Mutating an antibody Fv against a Lactobacillales mucin-binding protein

The target was a mucin-binding protein from Lactobacillales, possibly a single domain of it: KDGQKAIISFVDQTDGNKELTKVVESGKSGEPIGTSNYATRLKELTDKGYEVVTDEFAGPKTFDNDDKKDQTFTVTLRQGTEKITDPAKLNKKVSRTIKYEYADGETAGRPALKAPVTQEAAFTRTGERNRVTGVETFG

The starting antibody Fv was: VH: EVQLQQSGPELVKPGASVKISCKASGYTFTKYWMNWVKQSHGKNLEWIGLIYPGNGNTRYNQKFKGKATLTVDKSSRTAYMELLSLTSEDSAVYYCARLLYWPGPMDVWGAGTTVTVSS VL: DIQMTQTTSSLSASLGDRVTISCRASQDIGFLLHWYQQKPDGTVNLLIFYINSLHSGVPSRFSGSGSGTDYSLTISNLEQEDIATYFCQQGKDLPPTFGGGTKLEIK

In silico complex, binder last:
């Protein structure tokens, strides 16, 4: 039978299972389902930084003979991440300046207050970069 | 973490059969195809076949039809390969490997099971 | 079946070198080409899938290229841990088939 369809939907688990795209493979009943459109689309998504979580279309499949219902498959992906290794982004210094003033704000006729003091602290953090969006997050 | 734990080494006589196992953990066993691969003398890799644990469907390399039988036990999350009528040519390391997506790579491999067929 | 050929069976290089391993298919396999690393203890790891996509956790010194029938794996800045045998594999047709492997040794 001509005109059988397999519908493969690609969804983004990181973004609420939003459908990224879908492809159709077409053929005849009893024939193997071709993978050309599926493979091309999957390559495009992995090039953009997506990672496969589950794939219902994995492995070879054949078209059924059910004219009333297309075969459907969901490929679930997530947005990939990578660790940030740049020392400039992981090692941070913070500072604060302590200034002294009288409680009422008046300085006339009073002893000189202590000069401002700068305190610095250094700390190390971890970070990840989203491979799809480029967004960096630090812990 | 995804892991495939294979049964230990087998020493068998010509003409006998052997059944080796591959226990999966860290993922939904019934949702991924499982491949089996033969490595002869530490070099040549040959695909034996694959099985979908969700329904037991199999595909075999024509070269291994009649030699290998693939099965699964869903309750124990274990895939099995039985090799029949062993000869010295069946001496090899046998790997199980998960197929991540179609068409795609074998992303997690077991450590291998050495089968030695000796007279 | 599609035959995969790695004409170099063994390769020696020095630490820090750039090494290229070649793989040829008997017919056009498009982008359905994967690379695996087999450590001396027999452990097999996926390195690269779809010609040039790095598997999770694989160092960026590994890269892949090619099209049609000719493919390459490149290791830049070779490290001691890269001692292994490298296999290409086509995923276009059943049965999937592997190259004969290229054993990498460090001088």
């Amino acid at each position: 039978k001509d005109g059988q369809k397999a519908i493969i939907s690609f969804v983004d688990q990181t973004d609420g299972n939003k459908e990224l795209t879908k492809v159709v493979e077409s053929g005849k009943s009893g024939e193997p389902i071709g993978t050309s459109n599926y493979a091309t689309r999957l390559k495009e998504l992995t090039d953009k930084g997506y990672e496969v979580v589950t794939d219902e279309f994995a492995g070879p499949k054949t078209f059924d003979n059910d004219d009333k219902k297309d075969q459907t498959f969901t490929v679930t992906l997530r947005q990939g991440t990578e660790k940030i290794t740049d020392p400039a982004k992981l090692n941070k210094k913070v500072s604060r300046t302590i200034k002294y003033e009288y409680a009422d704000g008046e300085t006339a006729g009073r002893p000189a207050l202590k000069a401002p003091v700068t305190q610095e602290a250094a700390f190390t953090r971890t970070g990840e970069r989203n491979r799809v969006t480029g967004v960096e997050t630090f812990g | 973490e995804v892991q495939l734990q294979q049964s230990g080494p087998e020493l068998v006589k010509p003409g006998a059969s052997v059944k080796i196992s591959c226990k999966a953990s860290g993922y939904t066993f019934t949702k991924y195809w499982m491949n089996w691969v033969k490595q002869s003398h530490g070099k040549n890799l040959e695909w034996i076949g694959l099985i979908y644990p969700g329904n037991g469907n199999t595909r075999y390399n024509q070269k291994f039809k009649g030699k290998a039988t693939l099965t699964v036990d869903k309750s124990s999350r274990t895939a099995y390969m039985e090799l029949l009528s062993l000869t010295s040519e069946d001496s090899a390391v046998y790997y199980c490997a998960r197929l991540l997506y179609w068409p795609g790579p074998m992303d997690v491999w077991g450590a291998g099971t050495t089968v030695t067929v000796s007279s | 079946d599609i035959q995969m050929t790695q004409t170099t069976s063994s390769l020696s290089a020095s630490l820090g070198d750039r090494v290229t391993i070649s793989c040829r298919a008997s017919q056009d396999i498009g982008f359905l080409l994967h690379w695996y690393q087999q450590k001396p203890d027999g452990t097999v790891n996926l390195l690269i899938f779809y010609i040039n996509s790095l598997h999770s956790g694989v160092p960026s010194r590994f890269s892949g290229s090619g099209s049609g029938t000719d493919y390459s794996l490149t290791i830049s800045n070779l490290e001691q841990e890269d001692i292994a045998t490298y296999f290409c594999q086509q995923g276009k047709d059943l049965p999937p088939t592997f190259g004969g492997g290229t054993k990498l040794e460090i001088k």

Every structure and every verdict on binding below was computed, and none was measured. Residues are numbered sequentially along each chain, with H: for heavy, L: for light and no prefix for the target.

1. The first candidate combined L to Y at position H:100, in CDR-H3, with F to D at position L:31, in CDR-L1, and ranked lower than the starting design. Neither design could be placed reliably on the target, so no contact explained the difference. The starting design remained the incumbent, the best so far and the base for each new mutation.

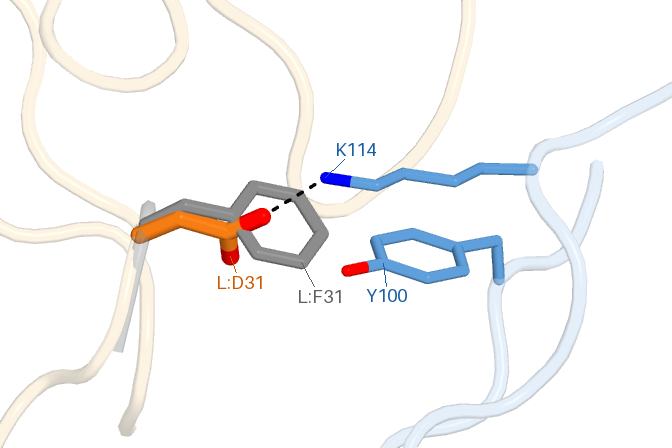
F to D at position L:31 is shown with the incumbent overlaid on the new pose, the old side chain gray, the new one orange and target residues Y100 and K114 blue. Throughout, dashed lines are the polar contacts of just the one model drawn; only those that persist from model to model count as bonds in the text.

2. Changing L to M at position H:100 gave a candidate that was inferior by the score. Methionine kept the hydrophobic character in a more flexible, unbranched form, but the binding mode was too uncertain to show why that mattered.

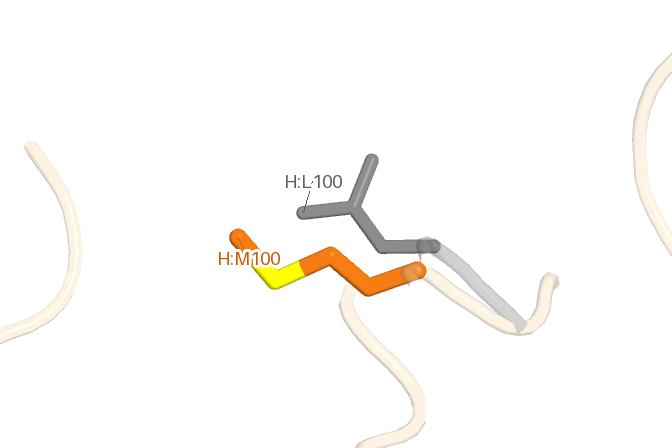
L to M at position H:100 is shown with the incumbent overlaid on the new pose and no target residue near enough to draw.

3. With P to R at position H:103, the Fv was expected to be a weaker binder. Proline restricts the backbone, so its loss may have loosened CDR-H3, although there was no dependable complex against which to check this.

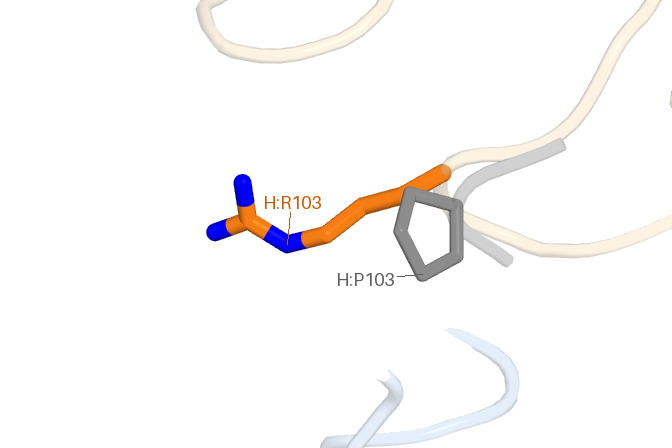
P to R at position H:103 appears with the incumbent superimposed on the new pose and no target residue in drawing range.

4. The mutation L to S at position H:99, near the base of CDR-H3, ranked lower. A sizeable hydrophobic side chain became a small polar one, and the placement on the target stayed unresolved.

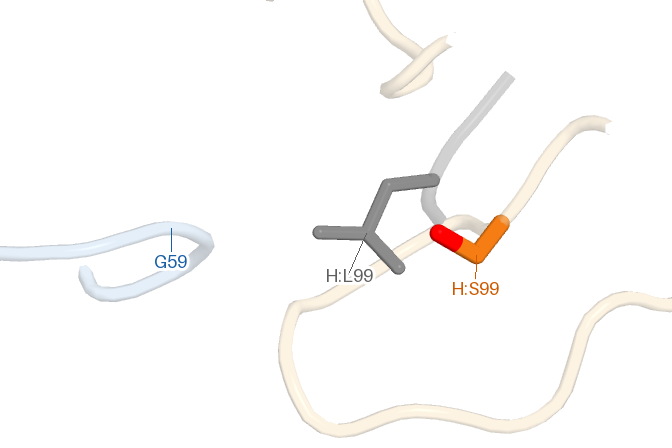
L to S at position H:99 is shown with target residue G59.

5. A candidate carrying L to G at position H:99 also ranked lower. Together with the serine result, this suggested that leucine's bulk was useful, perhaps in supporting the loop, but no trustworthy contacts backed the inference.

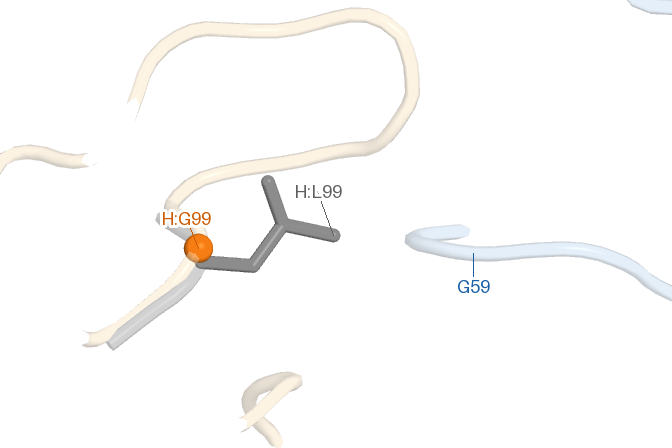
L to G at position H:99 is drawn with target residue G59.

6. Pairing F to W at position L:31 with Y to L at position L:50, in CDR-L2, was inferior by the score. One aromatic side chain grew while another was removed. With the docking uncertain, their effects could not be separated.

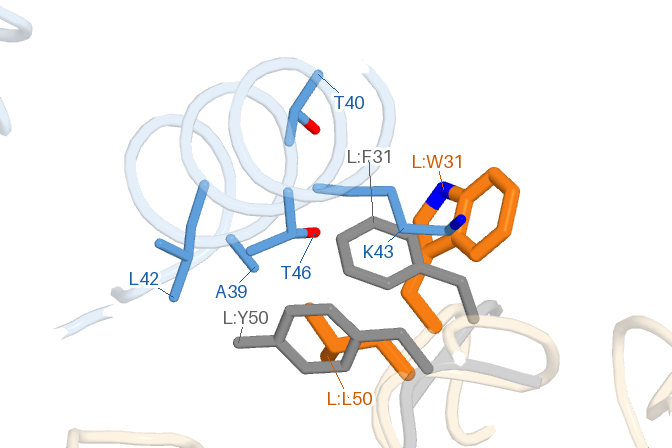
F to W at position L:31 and Y to L at position L:50 appear with target residues A39, T40, L42, K43 and T46.

7. The candidate with Y to H at position H:101 and N to D at position L:52 was expected to be a weaker binder. It put a smaller ring in CDR-H3 and a negative charge in CDR-L2, and it yielded no reliable interface to interpret.

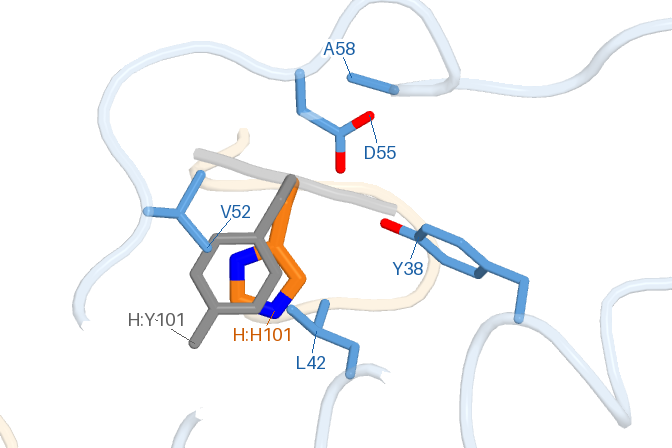
Y to H at position H:101 is shown with target residues Y38, L42, V52, D55 and A58.

8. After W to M at position H:33, in CDR-H1, the design ranked lower. Methionine lacks both the broad face and the hydrogen-bond donor of tryptophan. Either loss could have mattered, but the unsettled model could not distinguish them.

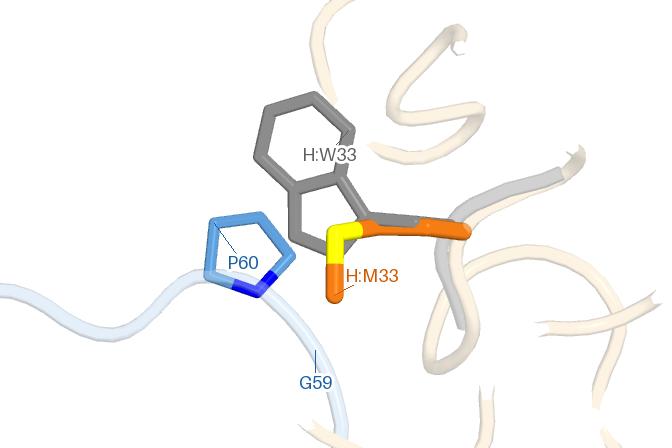
W to M at position H:33 appears with target residues G59 and P60, the incumbent overlaid on the new pose.

9. On its own, L to Y at position H:100 was inferior by the score. This half of candidate 1 was therefore unfavorable even without its partner. Leucine had outranked both methionine and tyrosine, hinting that its compact, branched shape suited the site, though contacts remained undefined.

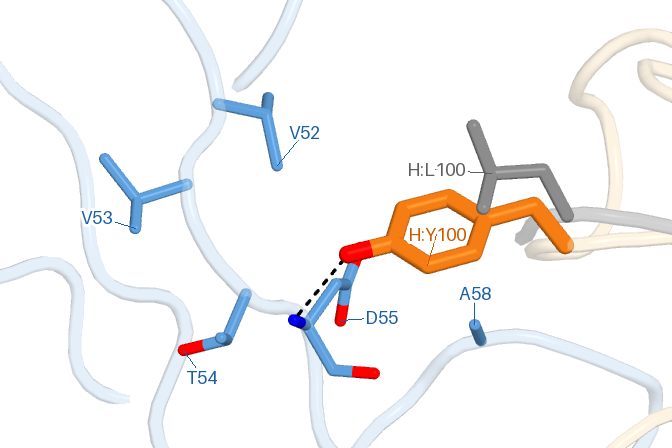
L to Y at position H:100 appears with target residues V52, V53, T54, D55 and A58, the incumbent superimposed on the new pose.

10. Introducing Y to R at position H:101 produced what was expected to be a weaker binder. A flexible, positively charged chain was apparently a poor substitute for the ring, but there was no firm pose to show why.

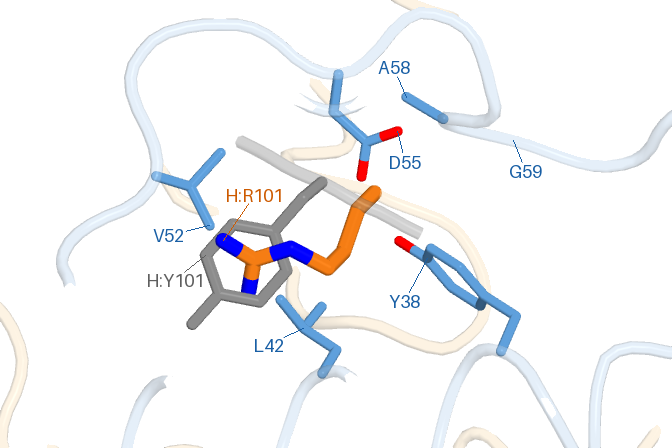
Y to R at position H:101 is drawn with target residues Y38, L42, V52, D55, A58 and G59.

11. The combination of Y to D at position H:101 and Y to S at position L:50 ranked lower. Both mutations traded a ring for a short polar group. Lost aromatic surface was a plausible cause, although the uncertain complex implicated neither site in particular.

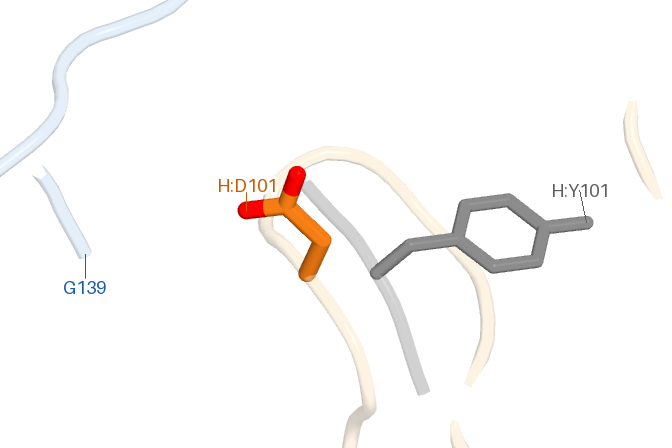
Y to D at position H:101 is shown with target residue G139, the incumbent overlaid on the new pose.

12. Tested alone, Y to H at position H:101 ranked about level with the incumbent and was not kept. The pose was still doubtful, but the tolerance of histidine, unlike arginine, suggested a preference for a flat ring. It also pointed to L:D52, alone or in combination, as the likely liability in candidate 7.

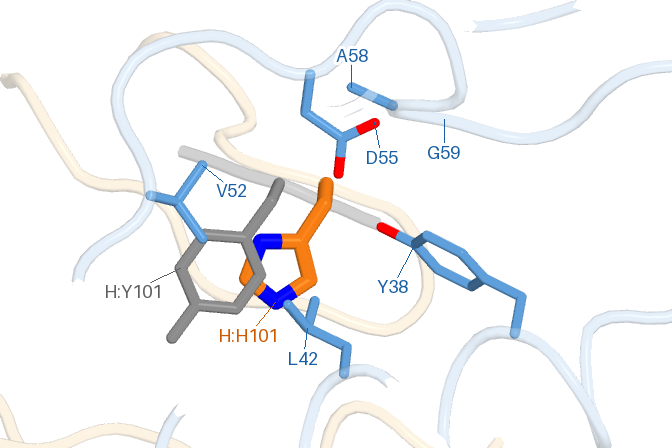
Y to H at position H:101 appears with target residues Y38, L42, V52, D55, A58 and G59.

13. The mutation G to S at position L:91, in CDR-L3, ranked higher, and this candidate became the incumbent. The Fv now had a credible placement on the target, yet L:S91 made no consistent contact with it. The benefit was presumably indirect: serine allows fewer backbone conformations than glycine and may have steadied the loop.

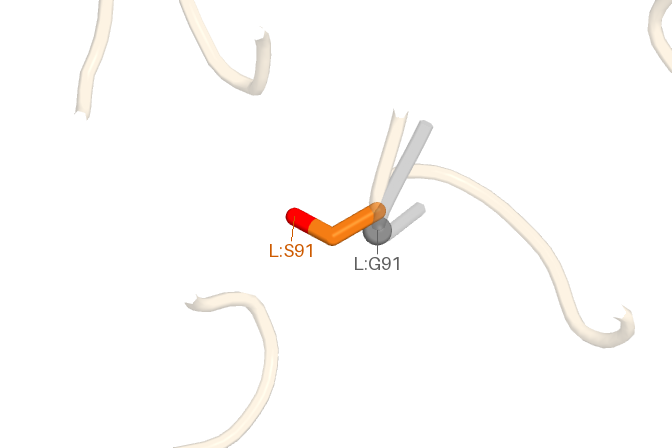
G to S at position L:91 is shown with no target residue close enough to draw.

14. With S to N at position L:53, in CDR-L2, the design was expected to be a far stronger binder. L:S53 had hydrogen-bonded to T46, in a target helix. L:N53 kept that bond, added one to D47 and also packed against T46. Asparagine reaches farther than serine, and its amide has separate donor and acceptor groups, which probably let it engage both polar neighbors. This candidate, still carrying L:S91, became the incumbent.

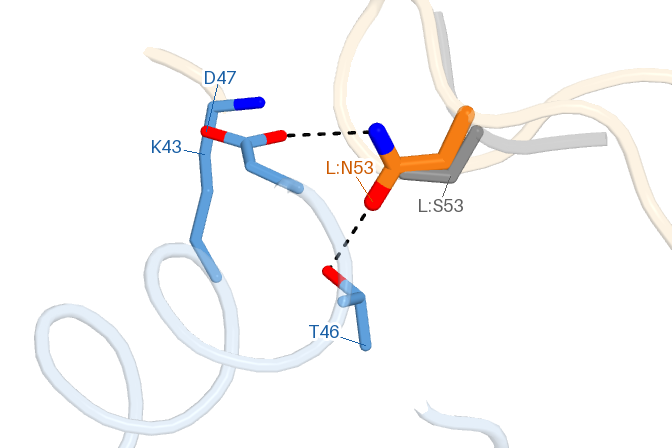
S to N at position L:53 is shown with target residues K43, T46 and D47.

15. A candidate joining Y to F at position H:101 with W to Y at position H:102 was superior by the score. H:Y101 had rested against L42 and V52, and H:F101 kept those contacts while adding D55. H:W102 had only grazed T35 and Y38, whereas H:Y102 lay against T35 and the loop residues A58, G59 and P60. Elsewhere, H:W33 gained packing against A58, and H:L50 and H:R59 against P60. The smaller rings may have let the heavy chain settle closer to this loop, but neither mutation could be credited alone. Both passed into the new incumbent.

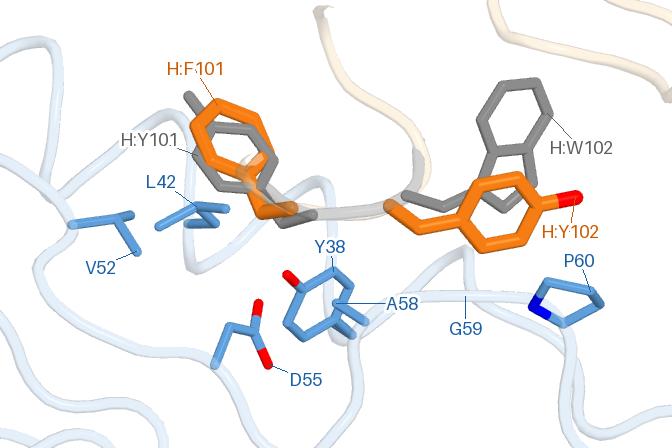
Y to F at position H:101 and W to Y at position H:102 appear with target residues Y38, L42, V52, D55, A58, G59 and P60.

16. Changing N to I at position L:53 gave a candidate that ranked lower. Isoleucine packed against T46 and D47, but the hydrogen bonds asparagine had made to them were gone. Packing was also lost between H:W33 and A58, H:L100 and V52, and L:L94 and P60. The comparison of serine, asparagine and isoleucine suggested that this site rewarded hydrogen bonding more than bulk. L:N53 was retained.

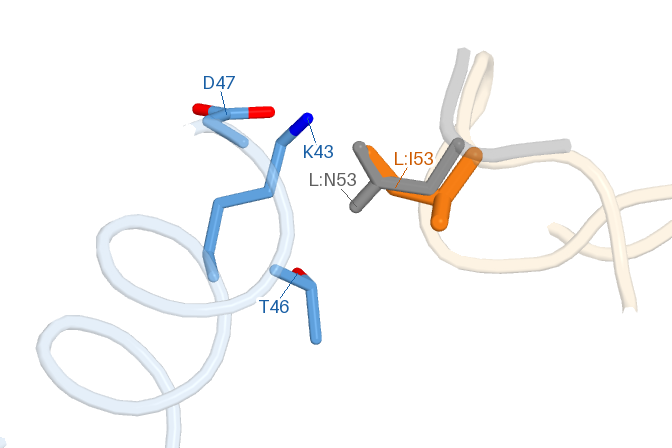
N to I at position L:53 is drawn with target residues K43, T46 and D47.

17. With F to L at position H:101 and Y to F at position L:50, the Fv was expected to be a weaker binder. H:L101 still touched L42 and V52 but no longer reached D55. L:F50, like the tyrosine before it, packed against L42 and K43 and made a backbone hydrogen bond to K43. H:Y102 gained a backbone hydrogen bond to Y38, while H:W33 lost its packing against A58 and L:L94 against P60. The contacts made the missing ring at H:101 the likelier cause, though the mutations were not tested separately. The incumbent stood.

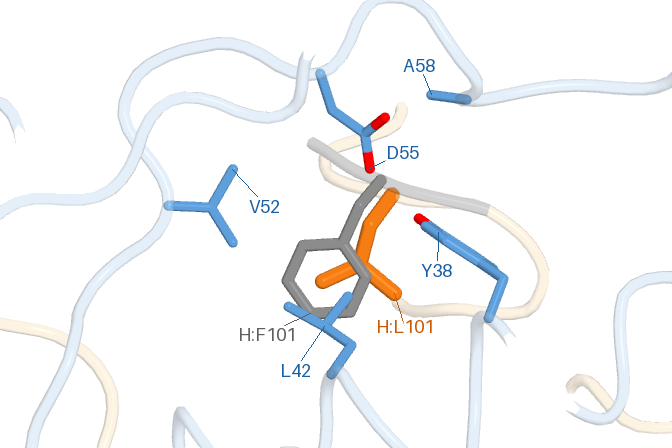
F to L at position H:101 is shown with target residues Y38, L42, V52, D55 and A58.

The best design overall was candidate 15, which carried L:S91, L:N53, H:F101 and H:Y102. It ranked far higher than the starting design, and its interface was predicted with confidence.

Its sequence was: VH: EVQLQQSGPELVKPGASVKISCKASGYTFTKYWMNWVKQSHGKNLEWIGLIYPGNGNTRYNQKFKGKATLTVDKSSRTAYMELLSLTSEDSAVYYCARLLFYPGPMDVWGAGTTVTVSS VL: DIQMTQTTSSLSASLGDRVTISCRASQDIGFLLHWYQQKPDGTVNLLIFYINNLHSGVPSRFSGSGSGTDYSLTISNLEQEDIATYFCQQSKDLPPTFGGGTKLEIK

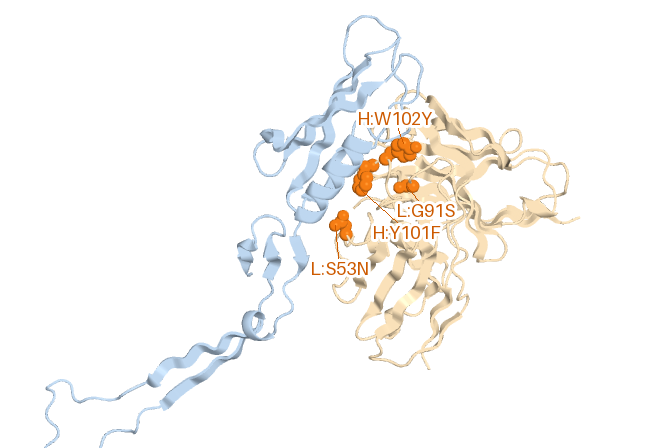
The final complex is shown with the target pale blue, the binder pale orange and the side chains that differ from the start as orange spheres.

Along the target helix from Y38 to D47, the predictions favored a light chain combining aromatic packing with neutral hydrogen-bonding groups. L:F31 lay against A39, T40 and K43, L:Y50 against L42 and K43, and framework residue L:F49 against T46. L:N52 hydrogen-bonded to K43. The clearest preference was for asparagine at L:53, bridging T46 and D47. Serine was favored over glycine at L:91 despite having no lasting target contact.

Over the neighboring strand and loop, the predictions favored hydrophobic side chains and suitably sized rings. H:L100 and H:F101 covered V52, with H:F101 also reaching L42 and D55, while H:Y32 hydrogen-bonded to the backbone of V53 and touched T54. H:P103 met T35, Y38 and A39. H:Y102 and H:W33 lay along A58, G59 and P60, with H:W33 also hydrogen-bonding to the A58 backbone, and H:L50, H:R59 and L:L94 gathered around P60.

The predictions disfavored small residues at H:99, methionine or tyrosine at H:100, methionine at H:33, arginine at H:101 or H:103, and isoleucine at L:53. Every candidate that introduced aspartate also ranked lower, even at positions that faced K43 in the final model, although each carried a second mutation. On the whole, they favored keeping rings at H:33, H:101 and H:102, offering an amide to T46 and D47, and avoiding new charges at the positions tested.